Mutating a nanobody against a Streptococcus PqqD family protein

The target was a PqqD family protein from Streptococcus, possibly a single domain of it: MLEKNPFVTEKYQDNNLFLIYNNKVHILTGIAPFIWESIRNGISREYLLAEILNNYDVKEKKAEKDLEKIIKKLLVLGVLTEK

The starting nanobody, numbered sequentially along its chain, was: EVQLVESGGGVVQPGGSLRLSCAASGFTFSDYDMHWVRQAPGKGPEWVSSISKNGDTKLYADSVKGRFTISRDNSKNTLYLQMNSLRPEDTALYYCARTVEYDSDDSGYWETIEYSSQGTLVTVSS

In silico complex, binder last:
Amino acid sequence: MLEKNPFVTEKYQDNNLFLIYNNKVHILTGIAPFIWESIRNGISREYLLAEILNNYDVKEKKAEKDLEKIIKKLLVLGVLTEK
Amino acid sequence: EVQLVESGGGVVQPGGSLRLSCAASGFTFSDYDMHWVRQAPGKGPEWVSSISKNGDTKLYADSVKGRFTISRDNSKNTLYLQMNSLRPEDTALYYCARTVEYDSDDSGYWETIEYSSQGTLVTVSS
């Protein structure tokens, strides 16, 4: 189950998503802002994948690859946690 | 140890100008894209401007475009921000930052910048 770190500040500026945490600013474009916005407390990867497929015209295998890559980066940066 | 030390802040009247400097040490300055971030009292951080490692590409937040100019001198390991036509809403603590990670692929762009110093205070008031 995925949860956003409550100490992260979110800001949209000039069409980019900024995640501010631990004296760092992460600047995200592309599908990553949509994935971040879709994360709600306790959400599963399966549900996030469904959200991507419902909102993007992409093949399931590519959506899975992009989702896993982005989730892994968010976890490494500490802006996202997983139970 | 990576160090970024800002200077040049102060109190100015609306319409005034200031030039901020950021002295860098502990890393190869010319290998890094650099940034200015500011934080107004009671607000979260706001990106202001960025400059590529070789100085050829400069980006500005819409709120400062046409008034602020970012520059760098790689021979002096120094980043600059020339601020003209200052407004009360420019009042903030100004930090310099460097890119510590970036990644791009067919899913988008990802960049991480880091700021860790005390910053330099700019106060614009009449």

All structures and outcomes here were computed rather than measured, and real binding may differ.

1. The nanobody mutations E101→F, W110→E, E111→R and E114→Y were predicted to diminish binding greatly. Binder W110 had rested against target L28, K73, L74 and L77, while E101 grazed target L77, E111 paired its backbone with target I27, and E114 lay against target K24. The variant could not be placed reliably. Putting a carboxylate in the tryptophan's largely hydrophobic site was a plausible cause, though not an isolated one.

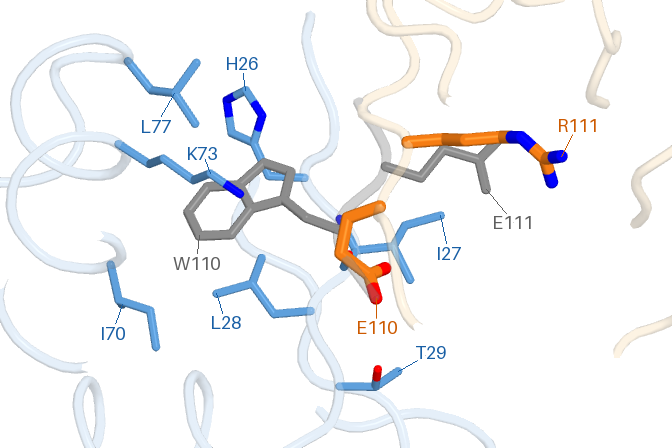
W110→E and E111→R, overlaid on the earlier pose near target I27, L28, K73 and L77, with old side chains gray, new ones orange and target residues blue. These views use one predicted model apiece and draw its polar contacts as dashes; only those that persist from model to model count as bonds in the text.

2. With Y109→H, E111→Y, I113→Y and E114→T, the modelled interface deteriorated sharply. Binder residues 109, 111 and 113 had hydrogen-bonded backbone to backbone with target T29, I27 and V25, like neighboring strands in a sheet. No dependable pose remained. Such bonds do not involve side chains directly, but bulky new rings may have kept the strands apart.

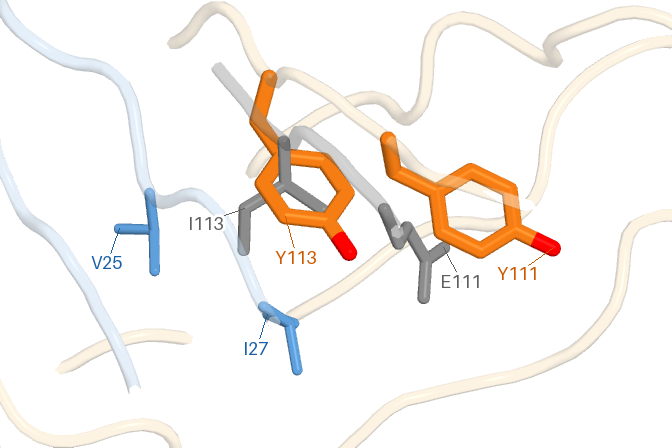
I113→Y and E111→Y, overlaid on the earlier pose beside target V25 and I27.

3. The variant carrying D106→L, S107→D, Y109→L and Y115→W underperformed the starting design in silico. Its placement was uncertain, leaving only the old contacts as a guide. Leucine could not keep binder D106's salt bridge to target K62, and aspartate at 107 risked repelling target D66. The tyrosines that had leaned on target T29, N23 and V25 were also replaced.

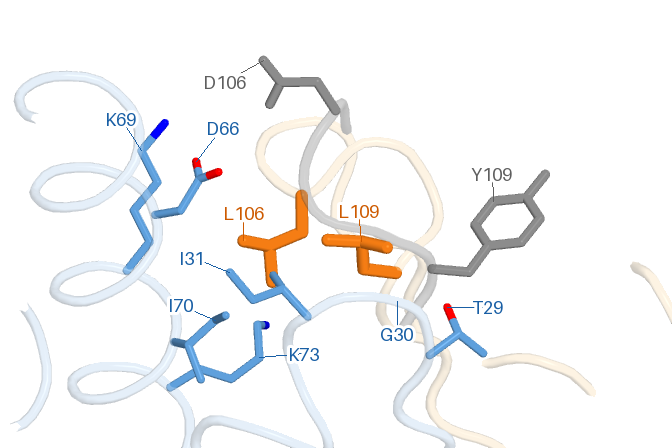
Y109→L and D106→L near target T29, I31, D66 and K69.

4. D103→T, D106→T and S107→R were together expected to reduce affinity. The binder's aspartates had formed salt bridges, D103 with target K69 and K73, and D106 with target K62. No trustworthy complex emerged, perhaps because a more positive loop suited this lysine-rich helical surface poorly.

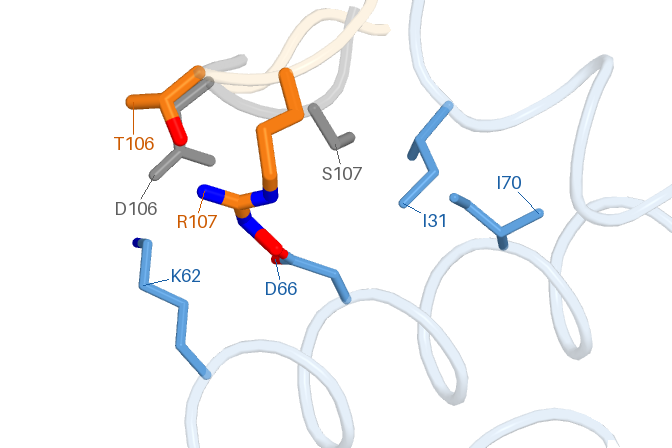
S107→R and D106→T near target I31, K62, D66 and I70.

5. A variant with E101→F, D103→Q, I113→H and E114→S was predicted to bind far more weakly. Glutamine removed the charge that had paired with target K69 and K73, and histidine put a polar ring where isoleucine had met target V25. Either could have mattered, but the new contacts were unresolved.

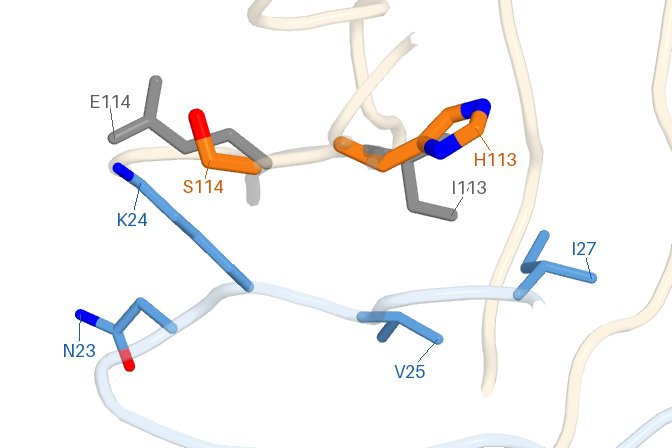
I113→H and E114→S, overlaid on the earlier pose beside target K24, V25 and I27.

6. E111→K, I113→L and Y115→S were predicted to diminish binding. These binder positions had paired with the backbone of target I27, V25 and N23, and the variant found no convincing orientation. Serine lacked the ring that had covered target N23 and V25, and leucine generally favors strands less than isoleucine, so the pairing may have lost support.

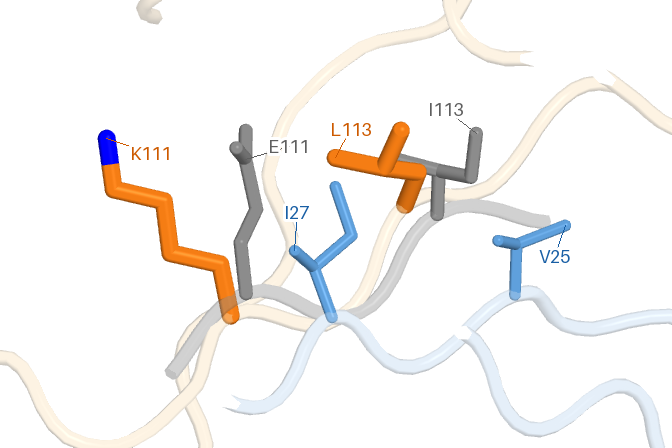
I113→L and E111→K beside target V25 and I27.

7. After E101→K, S107→R, Y109→P and Y115→N, the modelled interface deteriorated severely. Binder Y109 had used its backbone to bond with target T29, and proline has no amide hydrogen to donate. That, the added positive charge or the missing ring at 115 might explain why no clear pose formed.

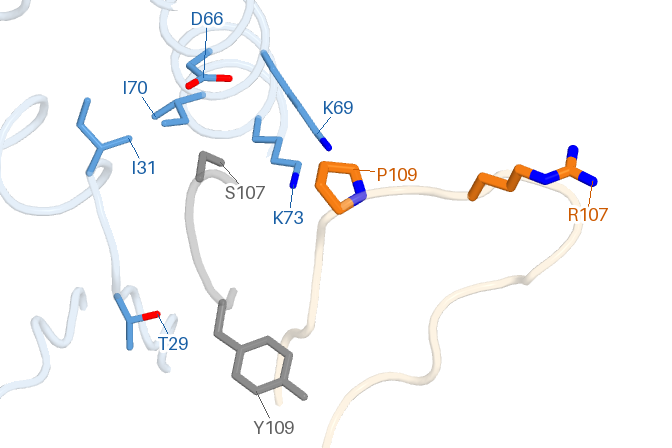
Y109→P and S107→R, overlaid on the earlier pose near target T29, I31 and D66.

8. The combination D103→E, E111→I and E114→D outperformed the starting design in silico and became the running best. Binder D114 formed a salt bridge with target K24, which the longer glutamate had only rested against. Binder I111 kept the backbone pairing with target I27, possibly steadying it through isoleucine's preference for strands. Binder E103 retained the bridge to target K73 but lost K69, and binder Y115 gained contact with target I20. No single mutation could be credited.

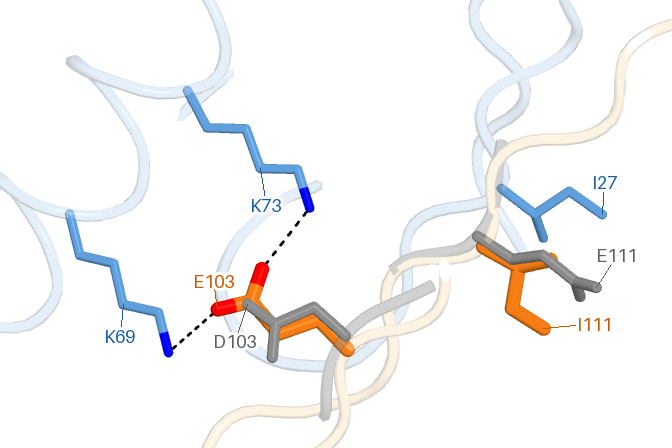
E111→I and D103→E with target I27, K69 and K73.

9. Added to this running best, G108→T was expected to reduce affinity. Glycine had only brushed target T29 and G30, whereas threonine hydrogen-bonded to the T29 backbone. Binder S107 gained a bond to target D66, and binder Y109 stopped resting on target T29. These contacts did not readily explain the decline; a beta-branched residue may have strained the loop.

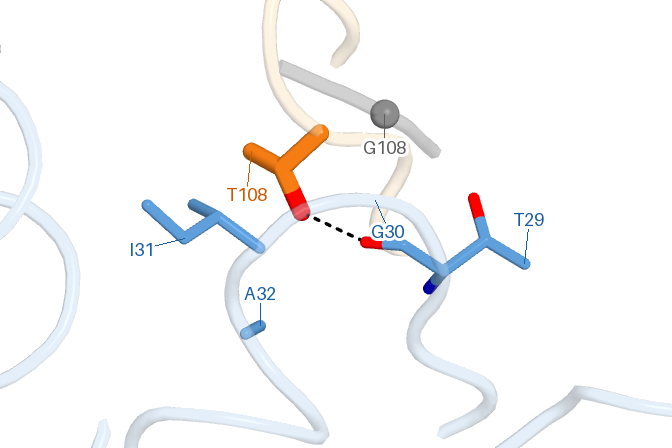
G108→T beside target T29, G30, I31 and A32.

10. Y109→K alone was predicted to boost binding and was carried forward. Lysine preserved the backbone hydrogen bonds with target T29 while giving up the ring's contact with it. The ring was evidently dispensable, though no new salt bridge or other contact accounted for the gain.

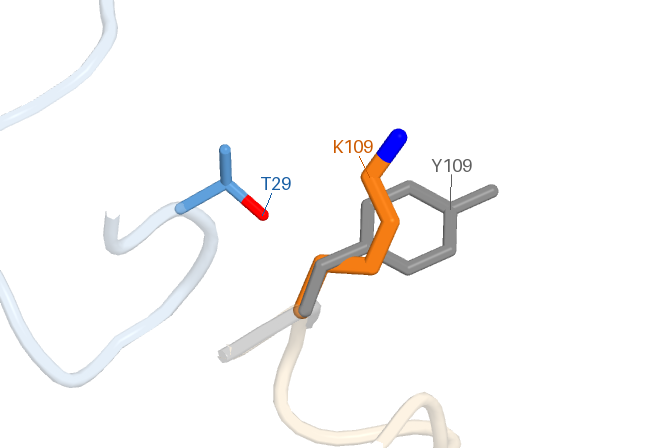
Y109→K beside target T29.

11. E103→D, S104→Y, K109→Y and D114→E together underperformed the running best by a wide margin in silico. Binder E114 touched target K24 but lost the salt bridge, D103 still bridged to target K73, and Y109 lay on target T29 again. Position 104 had no lasting contact before or after. Undoing the lysine at 109 probably contributed, as may the lost bridge.

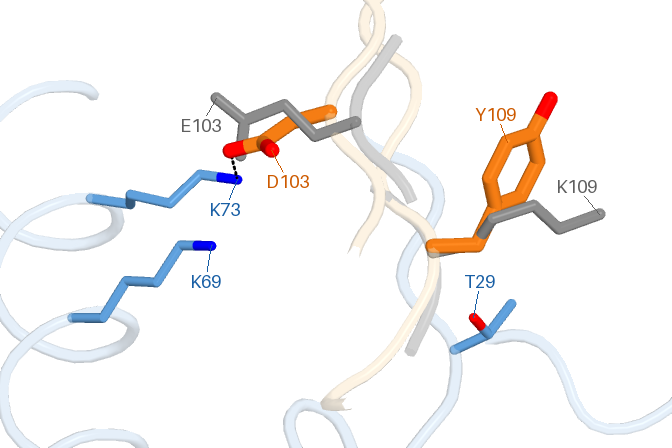
K109→Y and E103→D with target T29, K69 and K73.

12. With Y32→H, N54→D, V100→I and S104→E, the modelled interface improved, giving a new running best. Of these residues only I100 made steady contact, its slightly larger side chain reaching target K24. Elsewhere, binder D114 settled against K24 as well, and binder Y60 and D62 gained backbone hydrogen bonds to target Q13. Binder W47 no longer leaned on Q13, and binder E101 lost a salt bridge to target K73. Closer packing around K24 was a possible reason, but I100 was not tested alone.

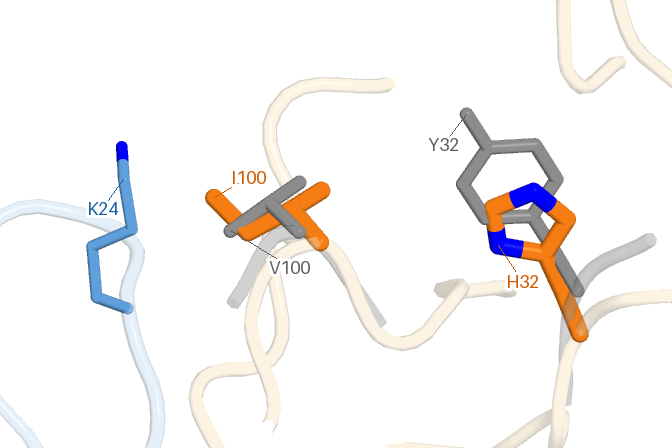
V100→I and Y32→H, shown with target K24.

13. I100→L, K109→N and Y115→N were expected to reduce affinity greatly. Binder I100 had touched target K24, binder K109 had paired with target T29, and binder Y115 had spread across target I20, N23, K24 and V25. The variant had no reliable placement. Asparagine was probably too small and polar to cover the tyrosine's patch, although the other mutations could have shared the blame.

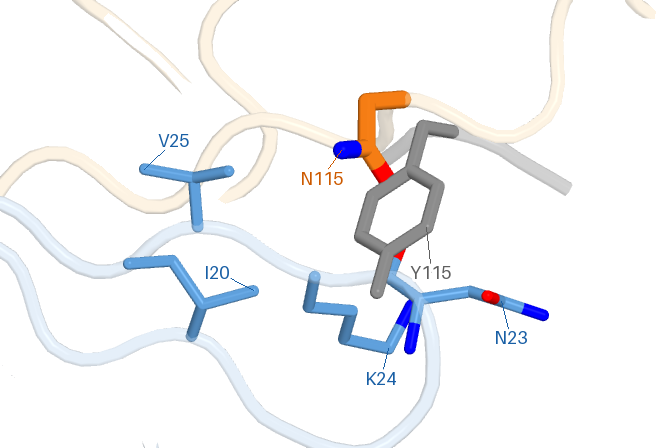
Y115→N beside target I20, N23, K24 and V25.

14. With the single mutation T112→Y, the nanobody was predicted to bind much more weakly. Threonine had nestled against target K24 and H26 and hydrogen-bonded to H26, whereas tyrosine left the complex poorly defined. Both carry a hydroxyl, but the large ring likely could not fit in the middle of the paired strand.

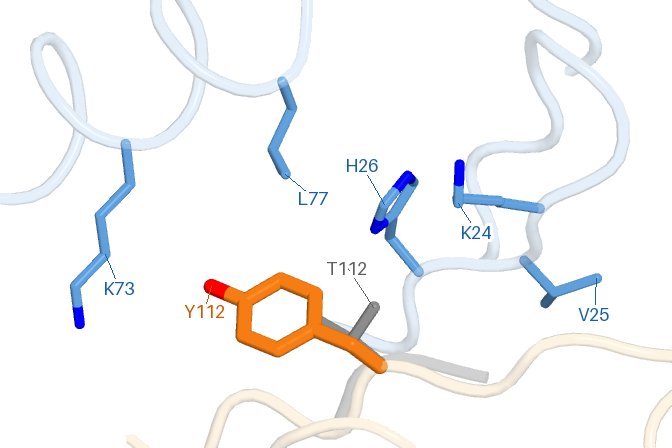
T112→Y near target K24, V25, H26, K73 and L77.

15. The modelled interface deteriorated badly under S107→T, G108→E, T112→D and D114→T. Binder S107 had paired its backbone with target I31, next to the lightly touching G108. The new contacts could not be established, but replacing T112 may have disturbed the fit at target H26, and a neutral residue 114 could not form a salt bridge with target K24.

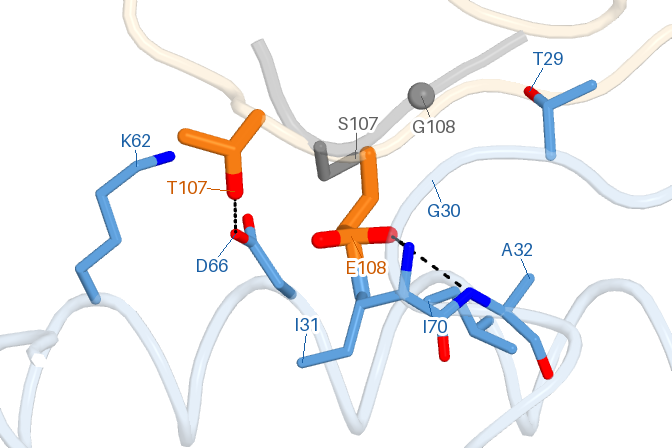
S107→T and G108→E near target T29, G30, I31, K62 and D66.

16. E103→D, I113→M and D114→N were predicted to diminish binding. Binder D103 kept the bridge to target K73, and M113 kept the contacts with target V25 and I27. Neutral N114, however, lost the salt bridge and only skimmed target N23 and K24. Backbone bonding to target Q13 also shifted from binder Y60 and D62 to W47. The lost bridge, seen also in variant 11, was a likely but unproven cause.

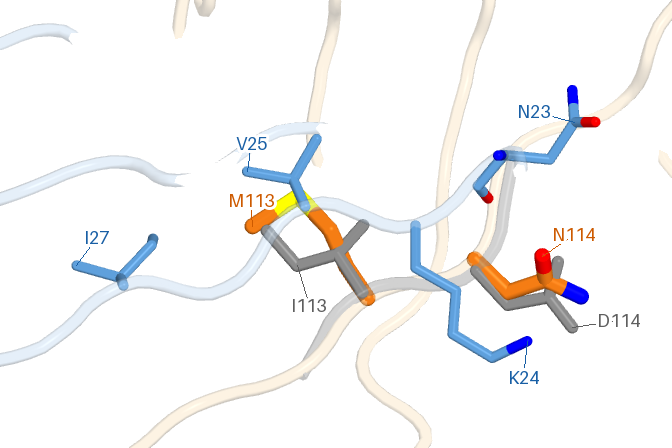
I113→M and D114→N beside target N23, K24, V25 and I27.

17. G108→Q left predicted binding essentially unchanged and was not kept. Glutamine reached target I31, and binder S107 gained hydrogen bonds to target K62 and D66. Meanwhile binder K109 lost a hydrogen bond to target T29, and binder D114 sat less snugly on target K24. Gains and losses may have cancelled, and glycine did not appear essential here.

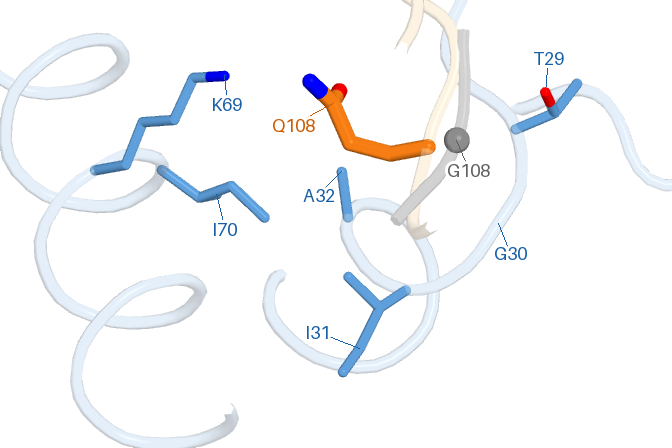
G108→Q near target T29, G30, I31 and A32.

The best design overall was variant 12, which far outperformed the start in silico. It carried Y32→H, N54→D, V100→I, D103→E, S104→E, Y109→K, E111→I and E114→D: EVQLVESGGGVVQPGGSLRLSCAASGFTFSDHDMHWVRQAPGKGPEWVSSISKDGDTKLYADSVKGRFTISRDNSKNTLYLQMNSLRPEDTALYYCARTIEYEEDDSGKWITIDYSSQGTLVTVSS

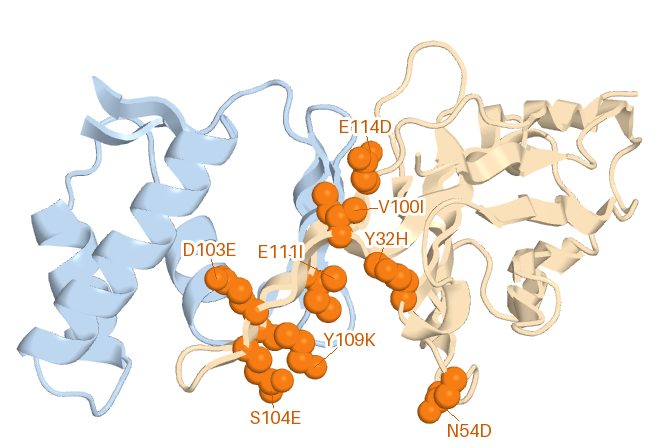
The final complex, with the target pale blue, the binder pale orange and side chains that differ from the start as orange spheres.

The predictions favored a binder loop that ran alongside the target's strand, with the backbones of binder residues 107, 109, 111, 113 and 115 bonded to target I31, T29, I27, V25 and N23. Single mutations gave the firmest lessons: lysine was preferred to tyrosine at 109, compact threonine was strongly preferred to tyrosine at 112, and 108 accepted glycine or glutamine better than threonine.

Combined mutations and contacts suggested the rest. The favored binder had tryptophan at 110 against target L28, I70, L74 and L77, isoleucines at 111 and 113, and tyrosine at 115 over target I20 and V25. Its acidic residues at 103, 105 and 106 met target K73, K69 and K62, while a short aspartate at 114 and isoleucine at 100 engaged target K24. Outside the loop, binder P45 and W47 supplied nonpolar contact with target I20 and F18, and binder Y60 and D62 bonded to target Q13. The predictions disfavored variants that put bulk at 112, proline at 109, charge at 110 or a small polar residue at 115, or that removed the acids facing the target's lysines.